# Nanobody design against a GNAT family acetyltransferase from Bacillota

Target sequence: MNIQQWNTSLLAHESFVAVEGNKIVGFGDIDKTGYLDRLYVHKDAQGKGIATALCEKLENAVATTEIVTHASITAKPFFEKRGYVMLKEQQVFRKGIALTNYIMEKKK

Starting nanobody, numbered sequentially like the target: QVQLQESGGGLVQAGGSLRLSCAASGSIFGNYTVGWYRQAPGKQREFVAISIGNVRILAGSVKGRFTISRDNAKNTVYLQMNSLEPEDTAVYYCNVQKGDDQYWGQGTQVTVSA

This is the structural model for those sequences.
Amino acid sequence: MNIQQWNTSLLAHESFVAVEGNKIVGFGDIDKTGYLDRLYVHKDAQGKGIATALCEKLENAVATTEIVTHASITAKPFFEKRGYVMLKEQQVFRKGIALTNYIMEKKK
Amino acid sequence: QVQLQESGGGLVQAGGSLRLSCAASGSIFGNYTVGWYRQAPGKQREFVAISIGNVRILAGSVKGRFTISRDNAKNTVYLQMNSLEPEDTAVYYCNVQKGDDQYWGQGTQVTVSA
Repeated sequence: MNIQQWNTSLLAHESFVAVEGNKIVGFGDIDKTGYLDRLYVHKDAQGKGIATALCEKLENAVATTEIVTHASITAKPFFEKRGYVMLKEQQVFRKGIALTNYIMEKKK
Repeated sequence: QVQLQESGGGLVQAGGSLRLSCAASGSIFGNYTVGWYRQAPGKQREFVAISIGNVRILAGSVKGRFTISRDNAKNTVYLQMNSLEPEDTAVYYCNVQKGDDQYWGQGTQVTVSA
């Protein structure tokens, strides 16, 4: 998306991209309120510390006292090891399928 | 102890290119995370790029325009900056990290005129 007249929106995400060779192998973004929206690492690139490095940059990109994310079941242990605590389990519906995620919070 | 010296900054018109170099006094191959940060007047220092092994992490704002690389045999880190914009104007700092040890250079000024 190339938006020269980025619509006066003040809710810009800080984003980070992980690249190996010529391939994007991970990315993440966080908004100014401290909501960590996305954290993705390609399956073939896992186990290399990429998620940790991305998450560190995301957390340091905002001045808020708290970081909140909606973690999948698979991602929950990763966030727990980084000091996030689960506040609430919830259901999200995607294409008619109920998926569990967790509202998790890290106080900086 | 590692000492770092940046070079390659200067004045360039928008759309131009610069290549920054960071020479290290000690070995930086293998276990070191190498990177670039920048600080514009009145702003906090911000992350630009790092290299960890074969993986590079870049700020979204410079992805596609900036490339970090290193030559371990020369103990040198590079930042190739293309399609420069006035908003890229800043002092650029080289950073090398291994575990709890972190080393910074003195910085090199990059100024992009409209």

All structures and binding changes described here are computational predictions, not laboratory measurements.

## Trial 1

The first replacement was Val55 to Ala, in the nanobody's CDR2, where valine lay against target Glu20 and Ile50. The prediction was essentially unchanged, so valine stayed. Alanine kept only the Ile50 contact, while binder Ala59 settled against target Phe16. A small nonpolar side chain apparently sufficed.

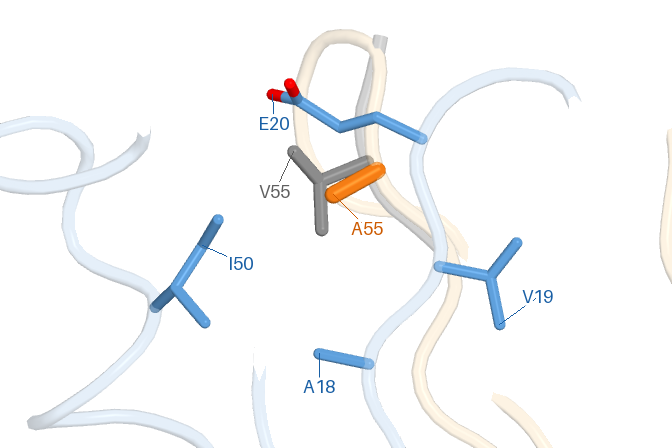
Val55 to Ala near target Glu20 and Ile50, with the old side chain gray, the new one orange and target residues blue. In every panel, a dashed line is a polar contact in that particular model; only those that persist from model to model count as bonds in the text.

## Trial 2

Val55 to Arg put a long, charged side chain at the same site beside target Glu20 and Ile50. The predicted loss was large, and no reliable binding pose emerged. Although arginine can pair with glutamate, it probably suited the nonpolar surface of Ile50 poorly.

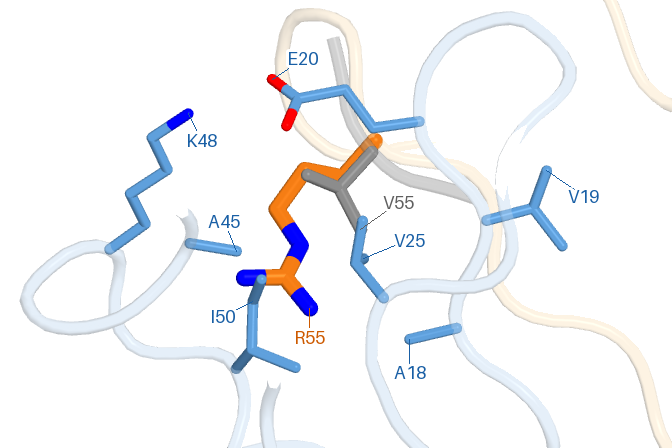
Val55 to Arg, overlaid on the earlier pose, near target Glu20, Lys48 and Ile50.

## Trial 3

Arg56 to Leu altered a CDR2 residue that hydrogen-bonded backbone to backbone with target Val19 and also bonded to the backbone of Gly21. The variant came out level in the prediction and was not kept. The Val19 bond survived, the Gly21 bond disappeared, and binder Ala59 met target Phe16. The Gly21 bond seemed dispensable.

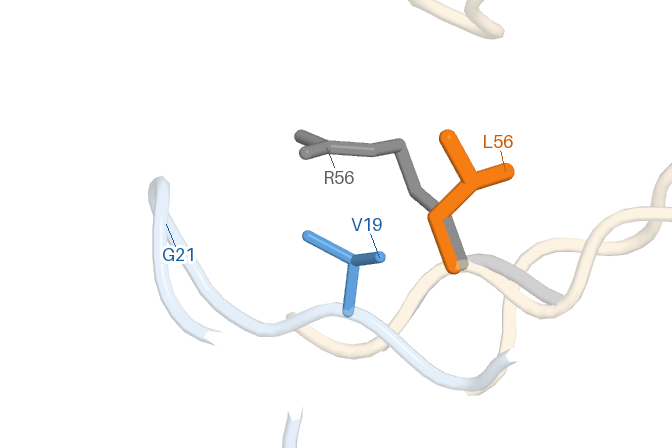
Arg56 to Leu beside target Val19 and Gly21.

## Trial 4

This trial combined Asn54 to Phe, Val55 to Ile and Leu58 to Ser in CDR2. Asn54 grazed target Val19, Glu20 and Gly21, Val55 touched Glu20 and Ile50, and Leu58 made a backbone hydrogen bond with Val17. The modelled interface deteriorated sharply, leaving no dependable pose. Phenylalanine may have been too bulky, or serine a poor cover for the target's valines, but the effects could not be separated.

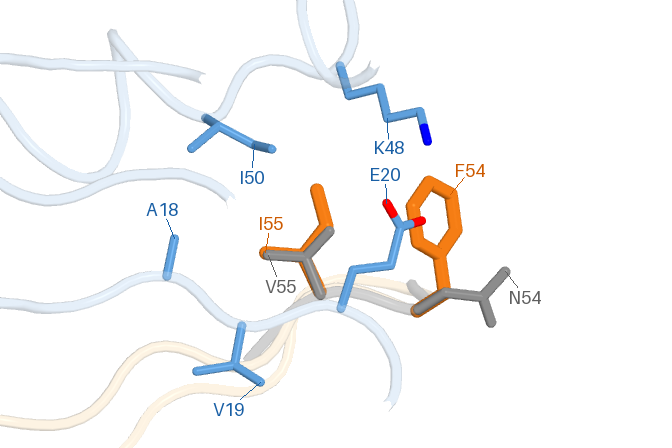
Val55 to Ile and Asn54 to Phe, overlaid on the earlier pose, near target Val19, Glu20 and Ile50.

## Trial 5

The same positions, facing target Val17, Val19 to Gly21 and Ile50, now received Asn54 to Thr, Val55 to Ile and Leu58 to Tyr. A predicted gain made this the best design so far, and all three were carried forward.

Thr54 pressed against target Glu20 and hydrogen-bonded to it, while Ile55 retained valine's partners. Tyr58 kept the backbone bond to Val17 and rested on Val19, as did binder Lys63. Better polar pairing and fuller nonpolar coverage could both have helped, though no single replacement could be credited.

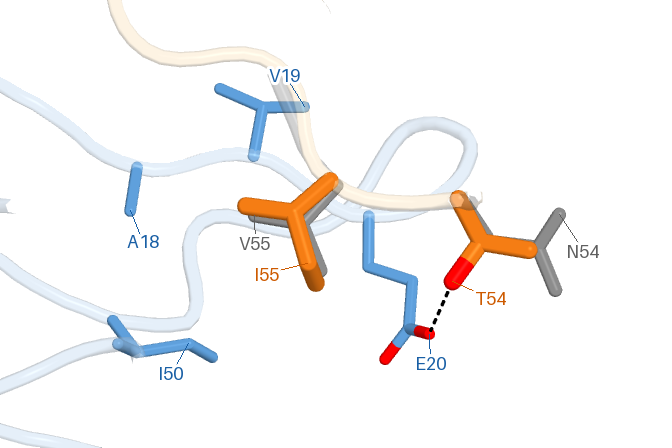
Val55 to Ile and Asn54 to Thr near target Val19, Glu20 and Ile50.

## Trial 6

Thr54 to Leu, Arg56 to Gln and Tyr58 to Asp changed residues that bonded to target Glu20, Val19 and Val17, respectively. The variant fell far behind in the prediction and could not be placed with confidence. Leucine lacks threonine's hydroxyl, and aspartate would bring charge to a nonpolar patch, so either may have contributed.

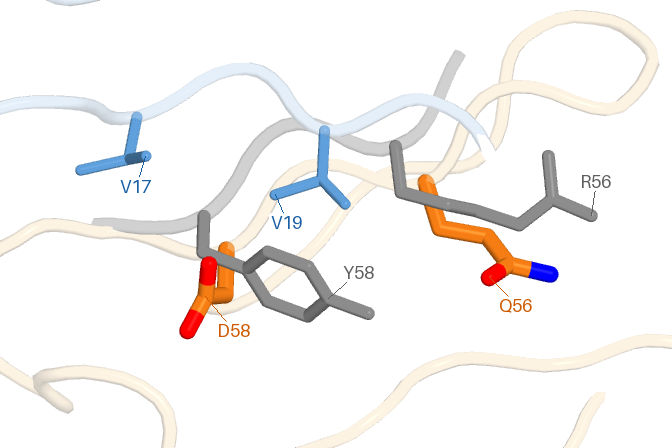
Tyr58 to Asp and Arg56 to Gln, overlaid on the earlier pose, beside target Val17 and Val19.

## Trial 7

Arg56 to Glu reversed the charge of the residue whose backbone paired with target Val19. The modelled interface held steady, and arginine was retained. Glutamate made the same bond, suggesting that side-chain charge mattered little here.

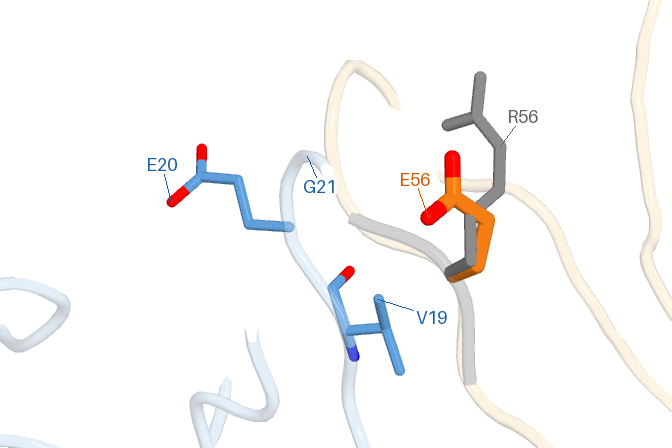
Arg56 to Glu near target Val19, Glu20 and Gly21.

## Trial 8

Arg56 to Leu was tried again, now with Thr54, Ile55 and Tyr58 around the backbone bond to target Val19. There was neither a predicted gain nor a loss, and the replacement was dropped. Leucine preserved the bond, which uses only main-chain atoms.

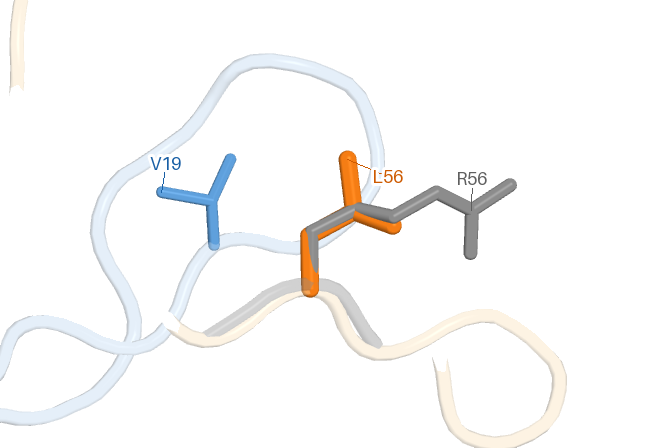
Arg56 to Leu beside target Val19.

## Trial 9

Ile52 to Val, Ile57 to Gly and Tyr58 to His were made together in CDR2. Ile52 brushed target Ala53, Ile57 sat against Ala18, Ala53 and Leu54, and Tyr58 engaged Val17 and Val19. A large predicted loss followed, with no trustworthy pose. Glycine would remove the side chain bridging the target's strand and helix and loosen the backbone, a plausible cause that was not isolated.

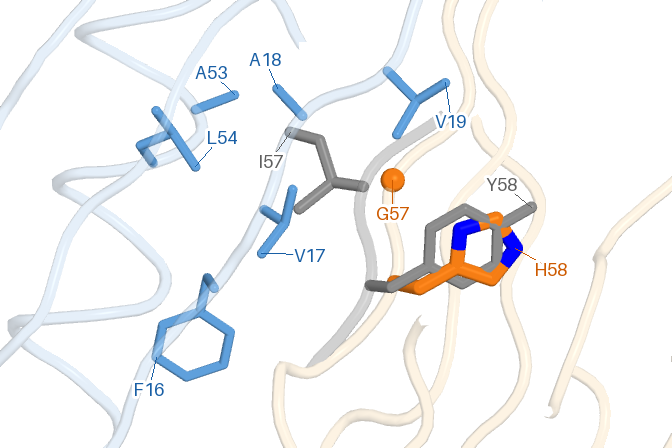
Ile57 to Gly and Tyr58 to His, overlaid on the earlier pose, near target Val17, Ala18, Val19 and Leu54.

## Trial 10

Next came Arg56 to Pro, Ile57 to Arg and Ala59 to Arg. The old residues contacted, in order, the target's Val19 backbone, its Ala18, Ala53 and Leu54 patch, and its Phe16. The modelled interface deteriorated severely, and the pose became uncertain. Proline has no backbone NH for strand pairing, and both arginines would face nonpolar surfaces, so any of these could have been responsible.

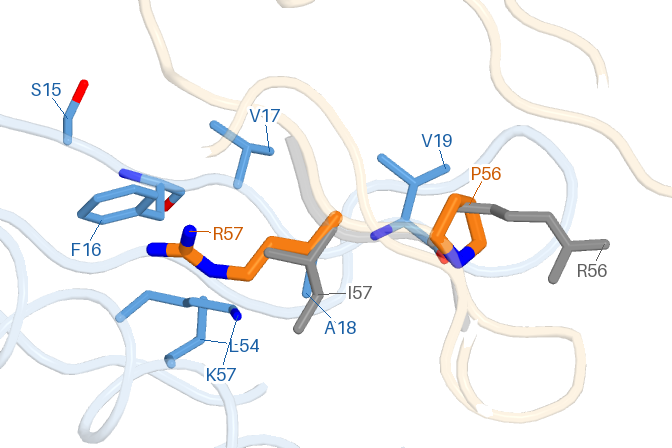
Ile57 to Arg and Arg56 to Pro, overlaid on the earlier pose, near target Ala18, Val19 and Leu54.

## Trial 11

The nanobody's CDR2 received Ile50 to Leu, Ile52 to Leu and Ile55 to Asn. The first two isoleucines only skimmed target Lys57 and Ala53, respectively, whereas Ile55 leaned on target Glu20 and Ile50. This combination came out far behind in the prediction, without a convincing pose. A polar amide at 55 may have fitted badly, though the leucines could also have disturbed CDR2's shape.

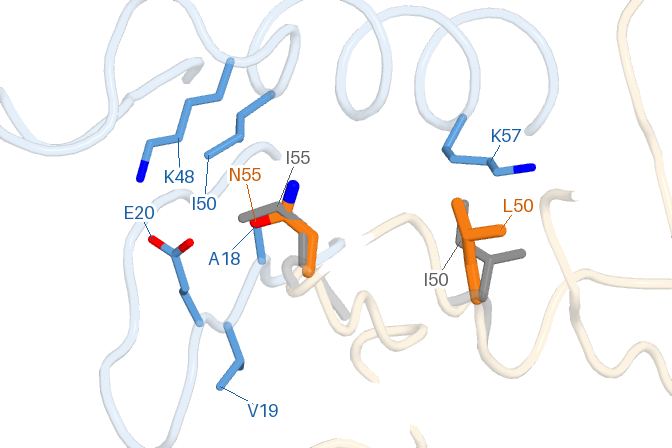
Binder Ile55 to Asn and Ile50 to Leu, overlaid on the earlier pose, near target Glu20, Ile50 and Lys57.

## Trial 12

Ile52 to Val, Tyr58 to Trp and Ala59 to Ser involved the light touch on target Ala53 and the contacts with Val17, Val19 and Phe16. The result was a predicted loss, so none was kept.

Val52 made no consistent contact. Trp58 kept its backbone bond and covered target Val17 and Val19, and Ser59 still touched Phe16. However, framework Lys63 lost target Val17, Val19 and Ile24, perhaps displaced by the larger ring.

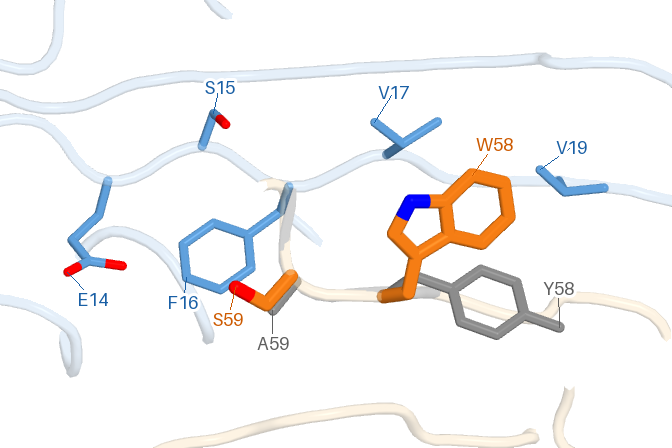
Tyr58 to Trp and Ala59 to Ser near target Phe16, Val17 and Val19.

## Trial 13

Tyr58 to Ile removed the ring resting on target Val19 from the residue that bonded to Val17. The prediction hardly moved, and tyrosine stayed. Isoleucine kept the backbone bond, but neither it nor binder Lys63 touched Val19. That packing therefore seemed optional, and unlikely to explain the earlier gain alone.

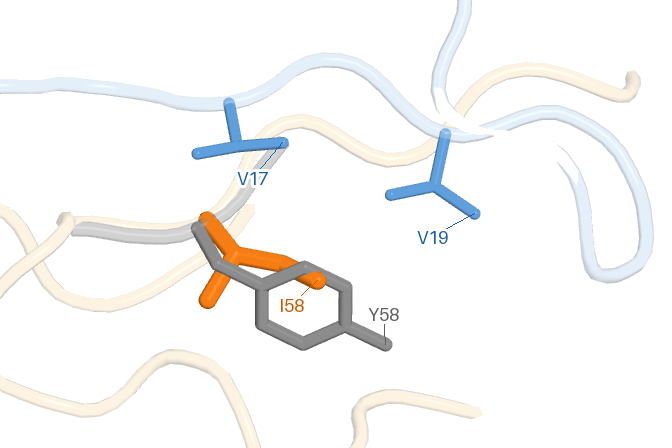
Tyr58 to Ile beside target Val17 and Val19.

## Trial 14

Ile57 to Phe enlarged the side chain lying against target Ala18, Ala53 and Leu54. The modelled interface deteriorated, and isoleucine was retained. Phenylalanine reached the same residues, but binder Thr54 no longer packed against target Glu20. The rigid ring may have shifted CDR2 slightly out of place.

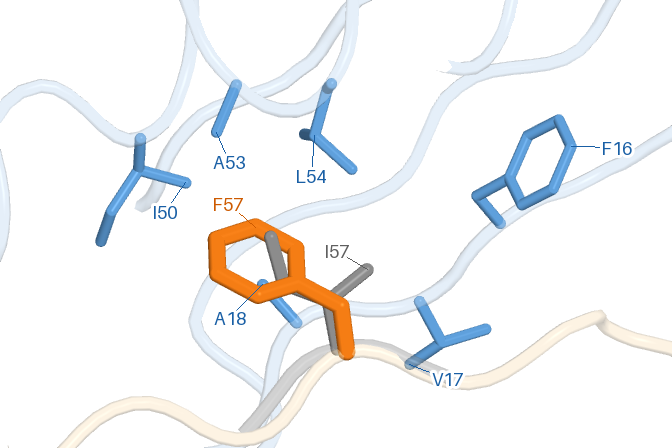
Ile57 to Phe near target Ala18, Ala53 and Leu54.

## Trial 15

Ile52 to Met changed the residue that only just reached Ala53 on the target's helix. It came out ahead in the prediction and became the best design so far. Met52 now rested on Ala53, while binder Ile57 gave up that contact. Methionine's longer, flexible side chain probably reached the helix more comfortably.

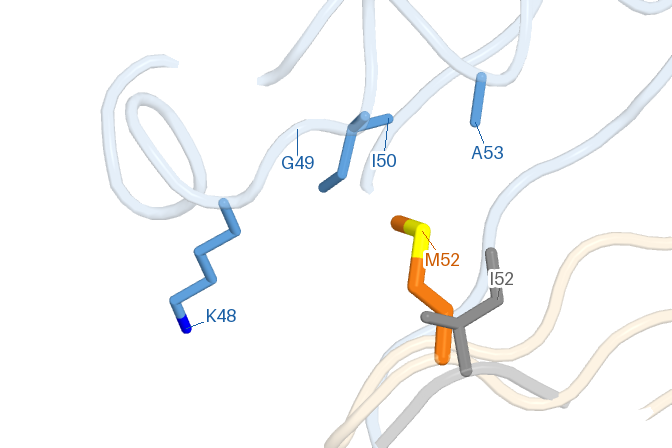
Ile52 to Met near target Gly49, Ile50 and Ala53.

## Trial 16

With Met52 in place, Arg56 to Leu returned to the residue paired with target Val19. The modelled interface was about as good as before, so arginine remained. The backbone bond persisted, again suggesting that the side chain contributed little.

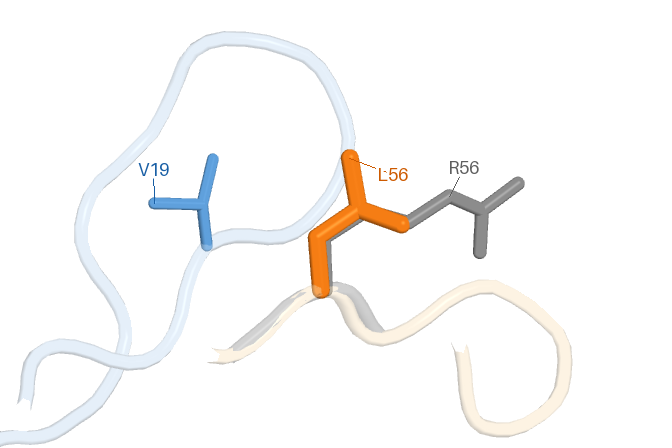
Arg56 to Leu beside target Val19.

## Trial 17

Gln97 to Arg altered a CDR3 residue with no consistent target contact. No appreciable predicted gain or loss resulted, and glutamine was kept. Arg97 formed a salt bridge with target Glu56 but also approached the positively charged Lys57, so attraction and repulsion may have cancelled.

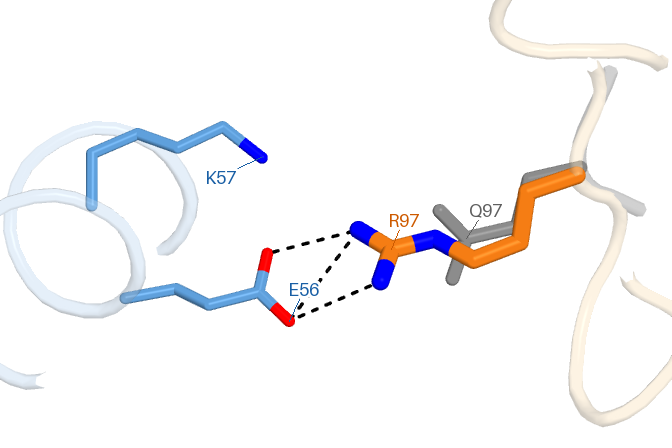
Gln97 to Arg near target Glu56 and Lys57.

## What the predictions favor

The best design overall came from trial 15 and carried Ile52 to Met, Asn54 to Thr, Val55 to Ile and Leu58 to Tyr. It came out ahead of the starting nanobody in the prediction, with a confidently modelled interface.

Final sequence: QVQLQESGGGLVQAGGSLRLSCAASGSIFGNYTVGWYRQAPGKQREFVAISMGTIRIYAGSVKGRFTISRDNAKNTVYLQMNSLEPEDTAVYYCNVQKGDDQYWGQGTQVTVSA

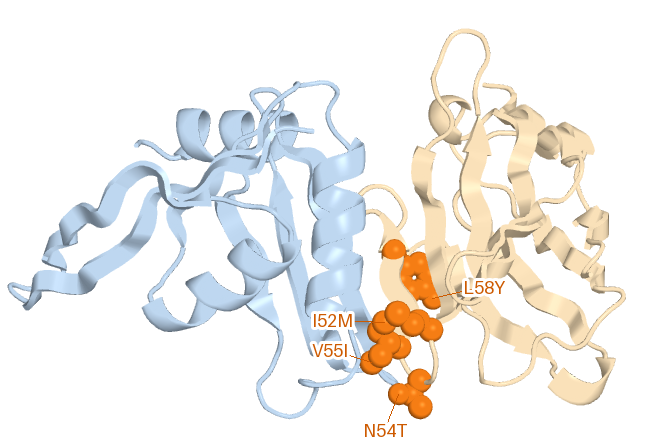
The final complex, with the target pale blue, the nanobody pale orange and the changed side chains as orange spheres.

The predictions favor a binder that pairs along the target's strand, with the backbones of binder residues 56, 58 and 60 bonding to target Val19, Val17 and Ser15. Position 56 accepted arginine, leucine or glutamate. Around this pairing, framework Tyr37 bonded to target Lys57, Phe47 lay against Phe16 and Lys57, and Lys63 covered Val17 and Val19.

Nonpolar side chains of suitable size are favored alongside: methionine at 52 for target Ala53, a small or branched one at 55 for Ile50, isoleucine at 57 for Ala18 and Leu54, and alanine at 59 for Phe16. Tyrosine and isoleucine served about equally at 58. Threonine at 54 offered a hydrogen bond to target Glu20, though its benefit was never isolated.

The clearest choices to avoid are arginine at 55 and phenylalanine at 57, each a predicted loss on its own. Bulky nonpolar residues at 54, asparagine at 55, proline at 56, glycine or arginine at 57, and polar residues or tryptophan in place of Tyr58 also warrant caution, although they were tested only in combinations.